Client: The target is a CVNH domain protein from Chamaesiphon: MKFNWLVIGILTIALGTVDRPSLAIDNDLNGDGFRLPSGNIACYLSNNKDLRCDIRSGLNPKPKSPCELDWTGISLDRHKPAQPSCAGDTIFGSYPVLNYGSTWKRAGLKCTARTTGLTCINPRQHGFFLNRTRWQVF

The starting nanobody, numbered sequentially, is: QVQLVESGGGLVQPRGSLRLSCAASGFTFSEYFMSWYRQAPGKEREMVSTIGFGGDPINYSDSVKGRFTISRDNAKNTVYLHMNSLKPEDTAVYYCNALYGDGFPWGQGTQVTVSS

Modelled complex:
């Protein structure tokens, strides 16, 4: 009985678990959109140049400028400094997850997800950092 | 209250070097990206370089890439800009900031003048 149990049980379990690496291992995403693992932040690239990142928890602190709609997040194109987005719609949807430690790259834009937040940079080295409690443009 | 105090500017010959410092207080420095900016007379303030929490990521504007080095010391709440191969077009008042939300108050800056 020892030989039969060893062959069947171990082989099935080992193949199922060992052959499937974690989704998070150093993958670069290069589609048009992504979301962070908690679902609080999602980004979408339109027209192969304009990145918009929305945050469900809102911009903290709220920008001082007036916004008749909502401060949805931060936008970045390939050339200009990042700016807060005032919009009445959302870009949240079904996007691949950008896991922590991973990078999304497209159209010269680069975004890196970390547990501390999202950082995105354009070819002119302008960019932003975004999380629940702060945002910074640079 | 947030304070940002820039220092280390001066008059320097072309191809010379300077090291700027920015002493920060009134916020948890180690949790913020820090940036250097500069403003020449009659021009808008422009980004020079940015450094993340633990020393990465680091970014430079094209005009200074390869000549300037940004660094930080979180134990001293200080960000630095090491400027090499200085050119007359680097003449400006240099400022540091974290640009949190609509931005922190700007300091007085430090004047860098590269003789022609």
């Amino acid at each position: 009985m020892k030989f039969n149990w060893l062959v069947i049980g171990i082989l099935t379990i080992a193949l199922g678990t060992v052959d499937r690496p974690s989704l998070a291992i150093d993958n670069d995403l290069n589609g048009d959109g992504f979301r962070l693992p908690s679902g609080n932040i999602a980004c979408y690239l339109s027209n192969n140049k304009d990145l918009r990142c929305d945050i469900r928890s809102g911009l903290n602190p709220k920008p001082k400028s007036p916004c008749e709609l909502d401060w949805t997040g931060i936008s970045l194109d390939r050339h200009k400094p990042a700016q807060p987005s005032c919009a009445g719609d959302t870009i949240f949807g079904s996007y691949p997850v950008l896991n922590y430690g991973s990078t999304w790259k497209r159209a010269g834009l680069k975004c890196t997800a970390r547990t501390t937040g999202l950082t995105c940079i354009n070819p002119r080295q302008h960019g932003f950092f975004l999380n629940r409690t702060r945002w910074q443009v640079f | 209250q947030v304070q940002l105090v820039e220092s280390g500017g001066g008059l320097v010959q072309p191809r010379g070097s300077l090291r700027l410092s920015c002493a920060a207080s009134g916020f948890t420095f180690s949790e913020y990206f820090m940036s250097w900016y500069r403003q020449a007379p009659g021009k808008e303030r422009e980004m020079v370089s940015t450094i993340g929490f633990g020393g990465d990521p680091i970014n430079y504007s094209d005009s200074v890439k390869g000549r300037f080095t940004i660094s930080r010391d979180n134990a001293k709440n200080t960000v630095y800009l090491h400027m090499n191969s200085l050119k007359p077009e680097d003449t400006a008042v240099y400022y540091c900031n974290a640009l949190y939300g609509d931005g922190f108050p700007w300091g007085q800056g430090t004047q860098v003048t590269v003789s022609s």

Where does it sit?

Consultant: Mainly on the target's strands, with binder F33 against target T119, F129 and F138, and CDR3 alongside target residues 134 to 137. All structures and outcomes here are computed, not measured.

Client: What about Y to L at position 32 and D to L at 56? Binder Y32, in CDR1, rests on target R134 and Q136; D56, in CDR2, grazes target R114.

Consultant: Computed binding goes down. The mutant has no reliable placement, so the cause is unclear.

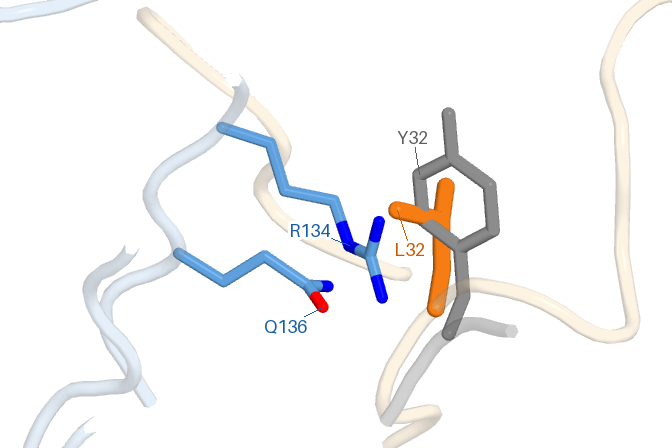
Y to L at 32 near target R134 and Q136, with the old side chain gray, the new orange and the target blue. Each close-up shows one of several predicted models, with close polar atoms joined by dashes; the text counts only contacts that most of the models share.

Client: In CDR2, T to A at 50, F to S at 53 and N to G at 59? These touch target F138, F129 and I121, respectively.

Consultant: The modelled interface deteriorates sharply, and its geometry becomes uncertain. Shrinking all three probably removes too much packing.

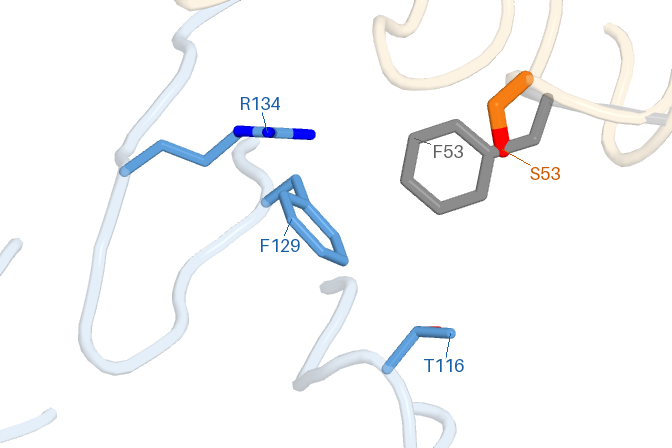
F to S at 53, overlaid on the earlier pose, with target T116, F129 and R134.

Client: Y to R at 32, facing target R134 and Q136, plus F to Y at 53, against target F129?

Consultant: That comes out behind in the prediction, without a settled pose. Arginine might repel target R134, but the swaps aren't separated.

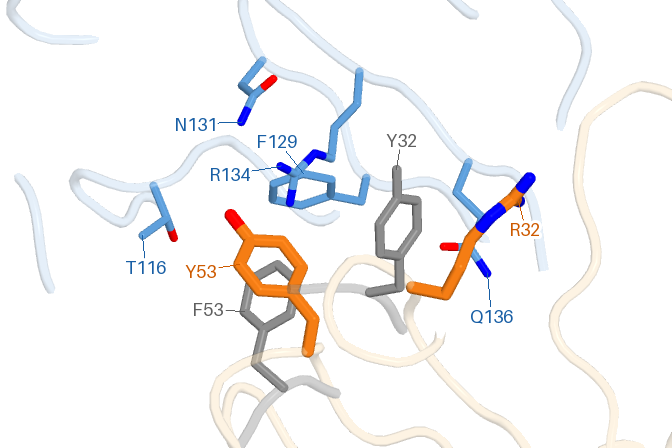
F to Y at 53 and Y to R at 32, with target F129, R134 and Q136.

Client: Y to H at 32, F to Y at 33 and G to P at 101? Binder Y32 and F33 pack as before, and G101 hydrogen-bonds backbone to backbone with target W135.

Consultant: It is predicted to bind far worse, with no trustworthy placement. Proline lacks an amide hydrogen and restricts the backbone, which could spoil that pairing.

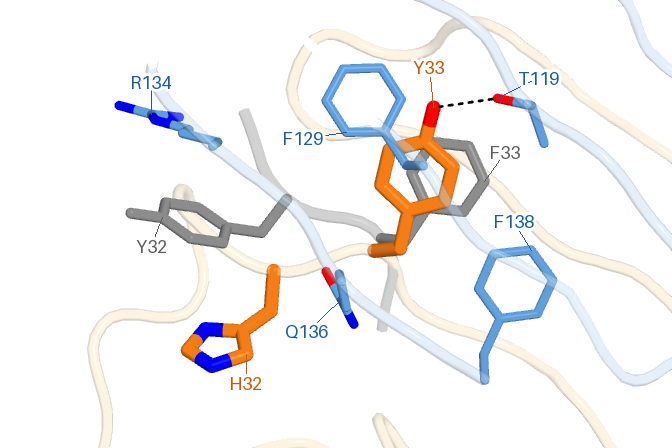
F to Y at 33 and Y to H at 32, with target F129, Q136 and F138.

Client: F to Y at 53, L to V at 99 and Y to F at 100? The old residues contact the target at F129, at V137, and at P61 and R134, respectively.

Consultant: Though conservative, the set is predicted to be strongly deleterious. No dependable contacts emerge to explain why.

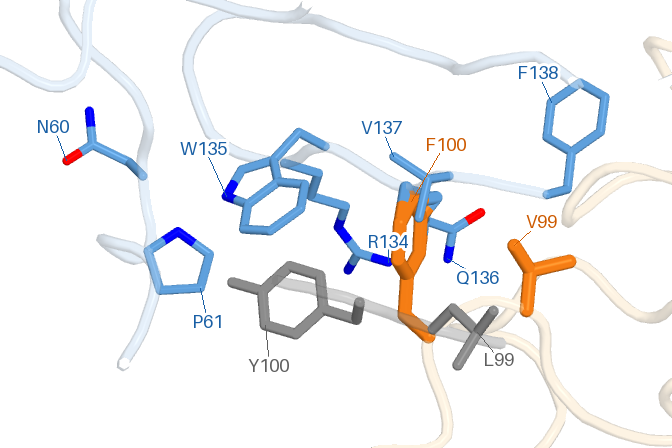
Y to F at 100 and L to V at 99, with target P61, R134 and V137.

Client: D to L at 56, P to F at 57 and L to M at 99? Binder D56 and P57 only brush target R114 and T119; L99 lies against target V137.

Consultant: Computed binding goes up greatly, making this the baseline. Binder F57 covers target T119, I121 and F138, while L56 still just skims R114. Binder M99 meets target W135 and Q136, Y100 moves toward target P81, and G101 loses its backbone bond. The ring filling a largely hydrophobic patch is a plausible cause, though no mutant isolates it.

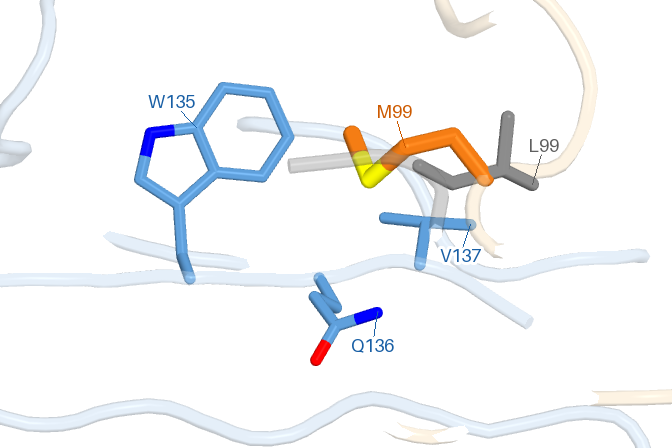
L to M at 99, with target W135, Q136 and V137.

Client: F to K at 33 and M to L at 99? Binder F33 sits on target T119, F129 and F138, and M99 on W135 and Q136.

Consultant: This falls far behind in the prediction, with no clear pose. Leucine at 99 was in the start, so a charge among the target's aromatic rings is the likelier problem.

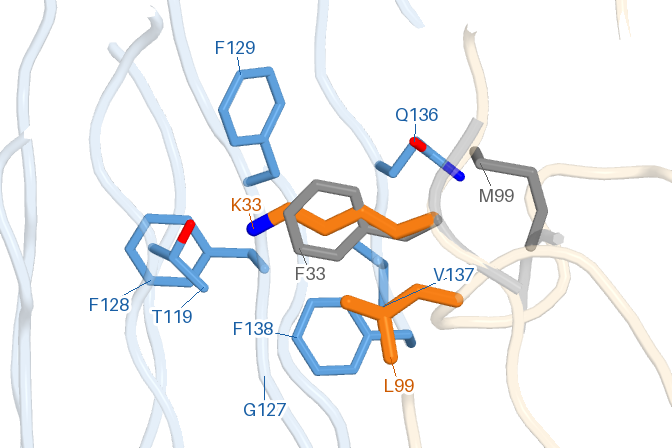
F to K at 33 and M to L at 99, overlaid on the earlier pose, with target F129, V137 and F138.

Client: In CDR1, E to Y at 31, Y to R at 32 and S to I at 35? Binder E31 salt-bridges target R134, Y32 touches target Q136, and S35 grazes target F138.

Consultant: Computed binding drops steeply, and placement is doubtful. Losing an acid and adding a base near target R134 may be responsible.

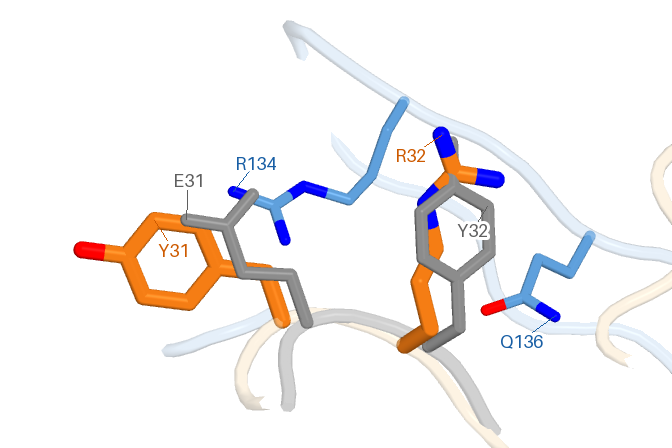
E to Y at 31 and Y to R at 32, with target R134 and Q136.

Client: Y to L at 32, G to D at 55 and Y to L at 100? Binder Y32 touches target Q136, and G55 nothing steadily. Binder Y100 packs against target P81, H126, V137 and F138, with a backbone bond to V137.

Consultant: The modelled interface improves, and this becomes the baseline. The pose shifts: both leucines lie on target R134 and Q136, binder G101 regains its bond to target W135, and D55 stays free. The leucines may let CDR3 settle along the strand. Leucine at 32 also appeared in a losing mutant, so context probably matters.

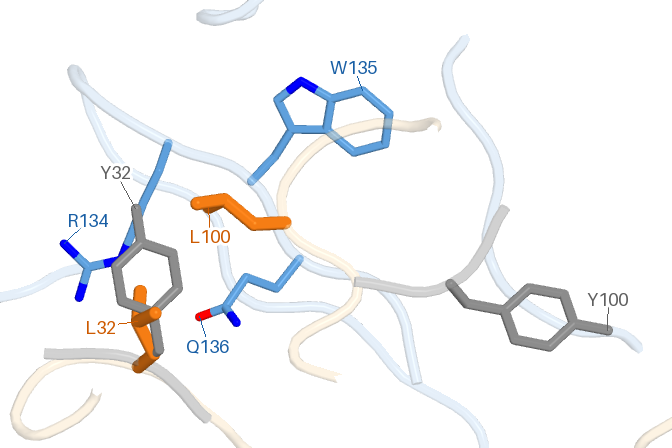
Y to L at 100 and 32, with the old binder overlaid on the new pose, beside target R134, W135 and Q136.

Client: I to N at 58, which has no lasting target contact, and G to I at 101, which pairs with target W135?

Consultant: The pair is predicted to be highly deleterious. Binder N58 stays out of contact; I101 touches target P61 and W135 but loses the backbone bond, and neighboring CDR3 contacts disappear. A side chain here may push the loop off the strand.

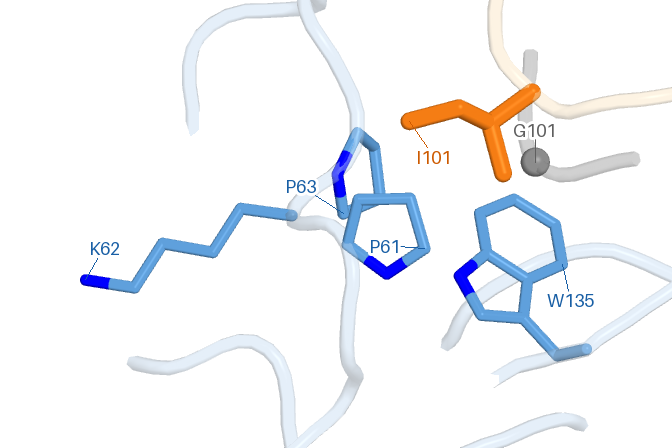
G to I at 101, with target P61, P63 and W135.

Client: F to E at 53, L to W at 100 and G to L at 101? Binder F53 contacts target T116 and F129, L100 contacts R134 and Q136, and G101 bonds to W135.

Consultant: The prediction puts it far behind. Binder E53 hydrogen-bonds to target T116, but W100 hardly reaches target Q136, and binder residues 98 and 101 lose their backbone bonds. Crowding in CDR3 seems likely.

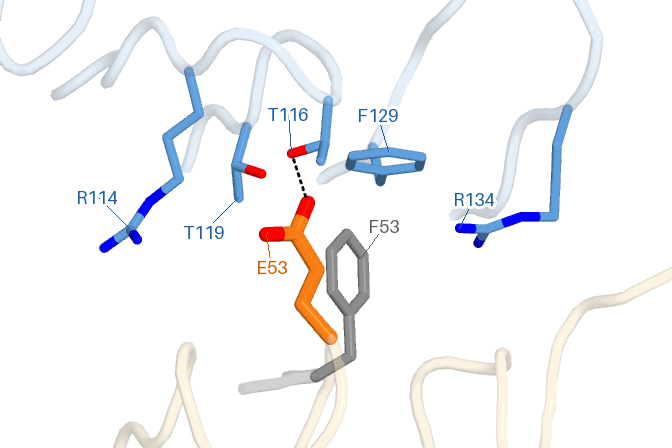
F to E at 53, with target R114, T116 and F129.

Client: F to Y at 57, M to D at 99 and G to D at 101? Binder F57 covers target T119, I121 and F138, M99 touches V137, and G101 pairs with W135.

Consultant: The modelled interface deteriorates severely, leaving no credible pose. Acids may be costly to bury beside the target's valine and tryptophan.

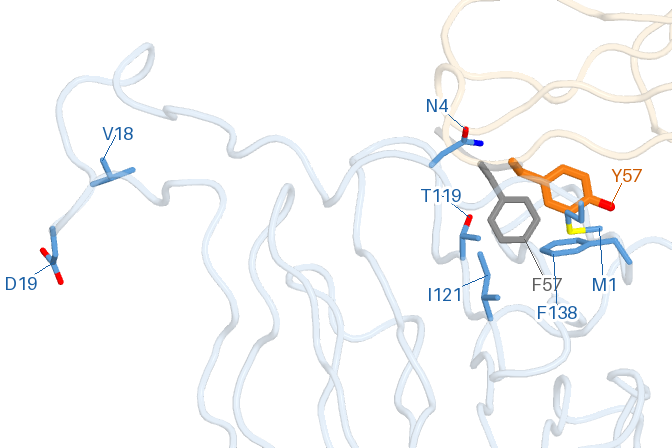
F to Y at 57, with target T119, I121 and F138.

Client: F to N at 33, I to L at 58 and G to D at 101? Binder F33 fills the patch around target F129, I58 makes no steady contact, and G101 bonds to target W135.

Consultant: Computed binding goes far down, and the pose is unresolved. Losing either the ring or the glycine could account for it.

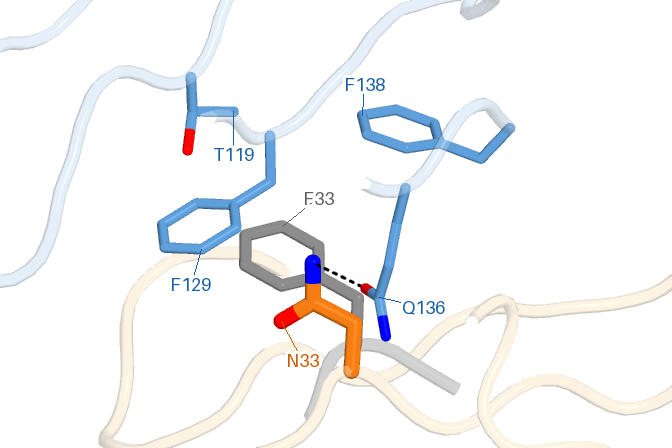
F to N at 33, with target T119, F129 and F138.

Client: F to E at 53 and L to W at 56? Binder F53 leans on target T116 and F129, and L56 now on target R114.

Consultant: It is predicted to bind better and becomes the baseline. Binder E53 salt-bridges target R114 and hydrogen-bonds to T116, while W56 spreads across target T112, R114 and T119. Acid and broad ring plausibly suit the arginine together. This also suggests the earlier E53 mutant suffered from its CDR3 swaps.

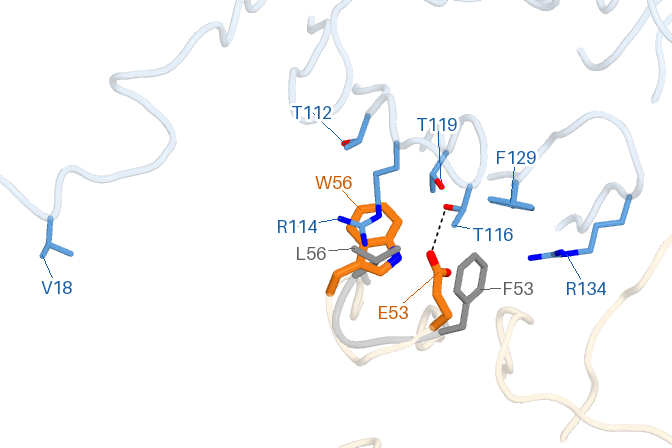
F to E at 53 and L to W at 56, with target T112, R114, T116 and T119.

Client: E to Q at 31 and L to R at 100? Binder E31 has a backbone hydrogen bond with target R134; L100 packs against R134 and Q136.

Consultant: That is predicted to bind worse. Both positions keep those contacts, though binder D102 leaves target W135. A more positive surface near target R134 may be unfavorable.

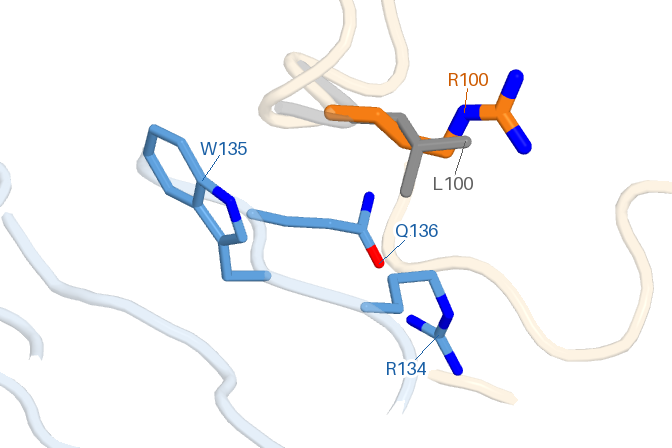
L to R at 100, with target R134, W135 and Q136.

Client: E to T at 53 and G to R at 101? Binder E53 holds target R114 and T116, and G101 pairs with target W135.

Consultant: The modelled interface deteriorates greatly. Neither new residue keeps steady contact, so the lost salt bridge and backbone bond probably both matter.

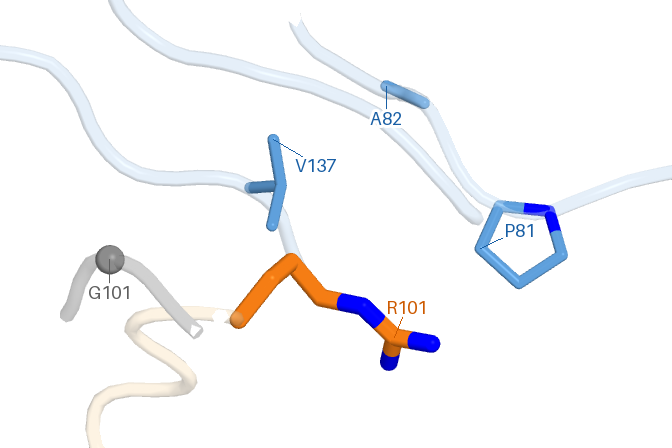
G to R at 101, with the old binder overlaid on the new pose, showing target P81, A82 and V137.

Client: Which design is best overall?

Consultant: The baseline carrying L32, E53, D55, W56, F57, M99 and L100. It is predicted to bind far better than the start, with a confidently modelled interface: QVQLVESGGGLVQPRGSLRLSCAASGFTFSELFMSWYRQAPGKEREMVSTIGEGDWFINYSDSVKGRFTISRDNAKNTVYLHMNSLKPEDTAVYYCNAMLGDGFPWGQGTQVTVSS

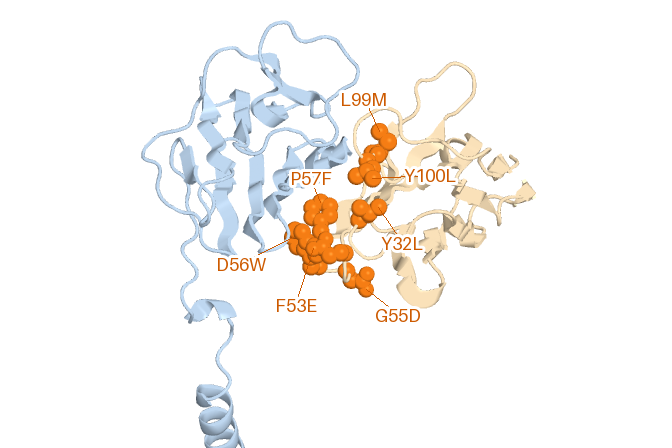
The final complex, target pale blue and binder pale orange, with changed side chains as orange spheres.

Client: What does this target want from a binder?

Consultant: The predictions favor phenylalanines at binder 33 and 57, over target T119, I121, F129 and F138. Around target R114, they favor an acid at 53 and tryptophan at 56. Leucines at 32 and 100 suit target R134 and Q136, and methionine at 99 suits V137. Glycine at 101 allows backbone pairing with target W135; every mutant replacing it falls far behind in the prediction.

They disfavor polar residues at 33, positive charge near target R134 and extra bulk at 100 or 101. Because the swaps come in groups, each single-position preference remains an inference.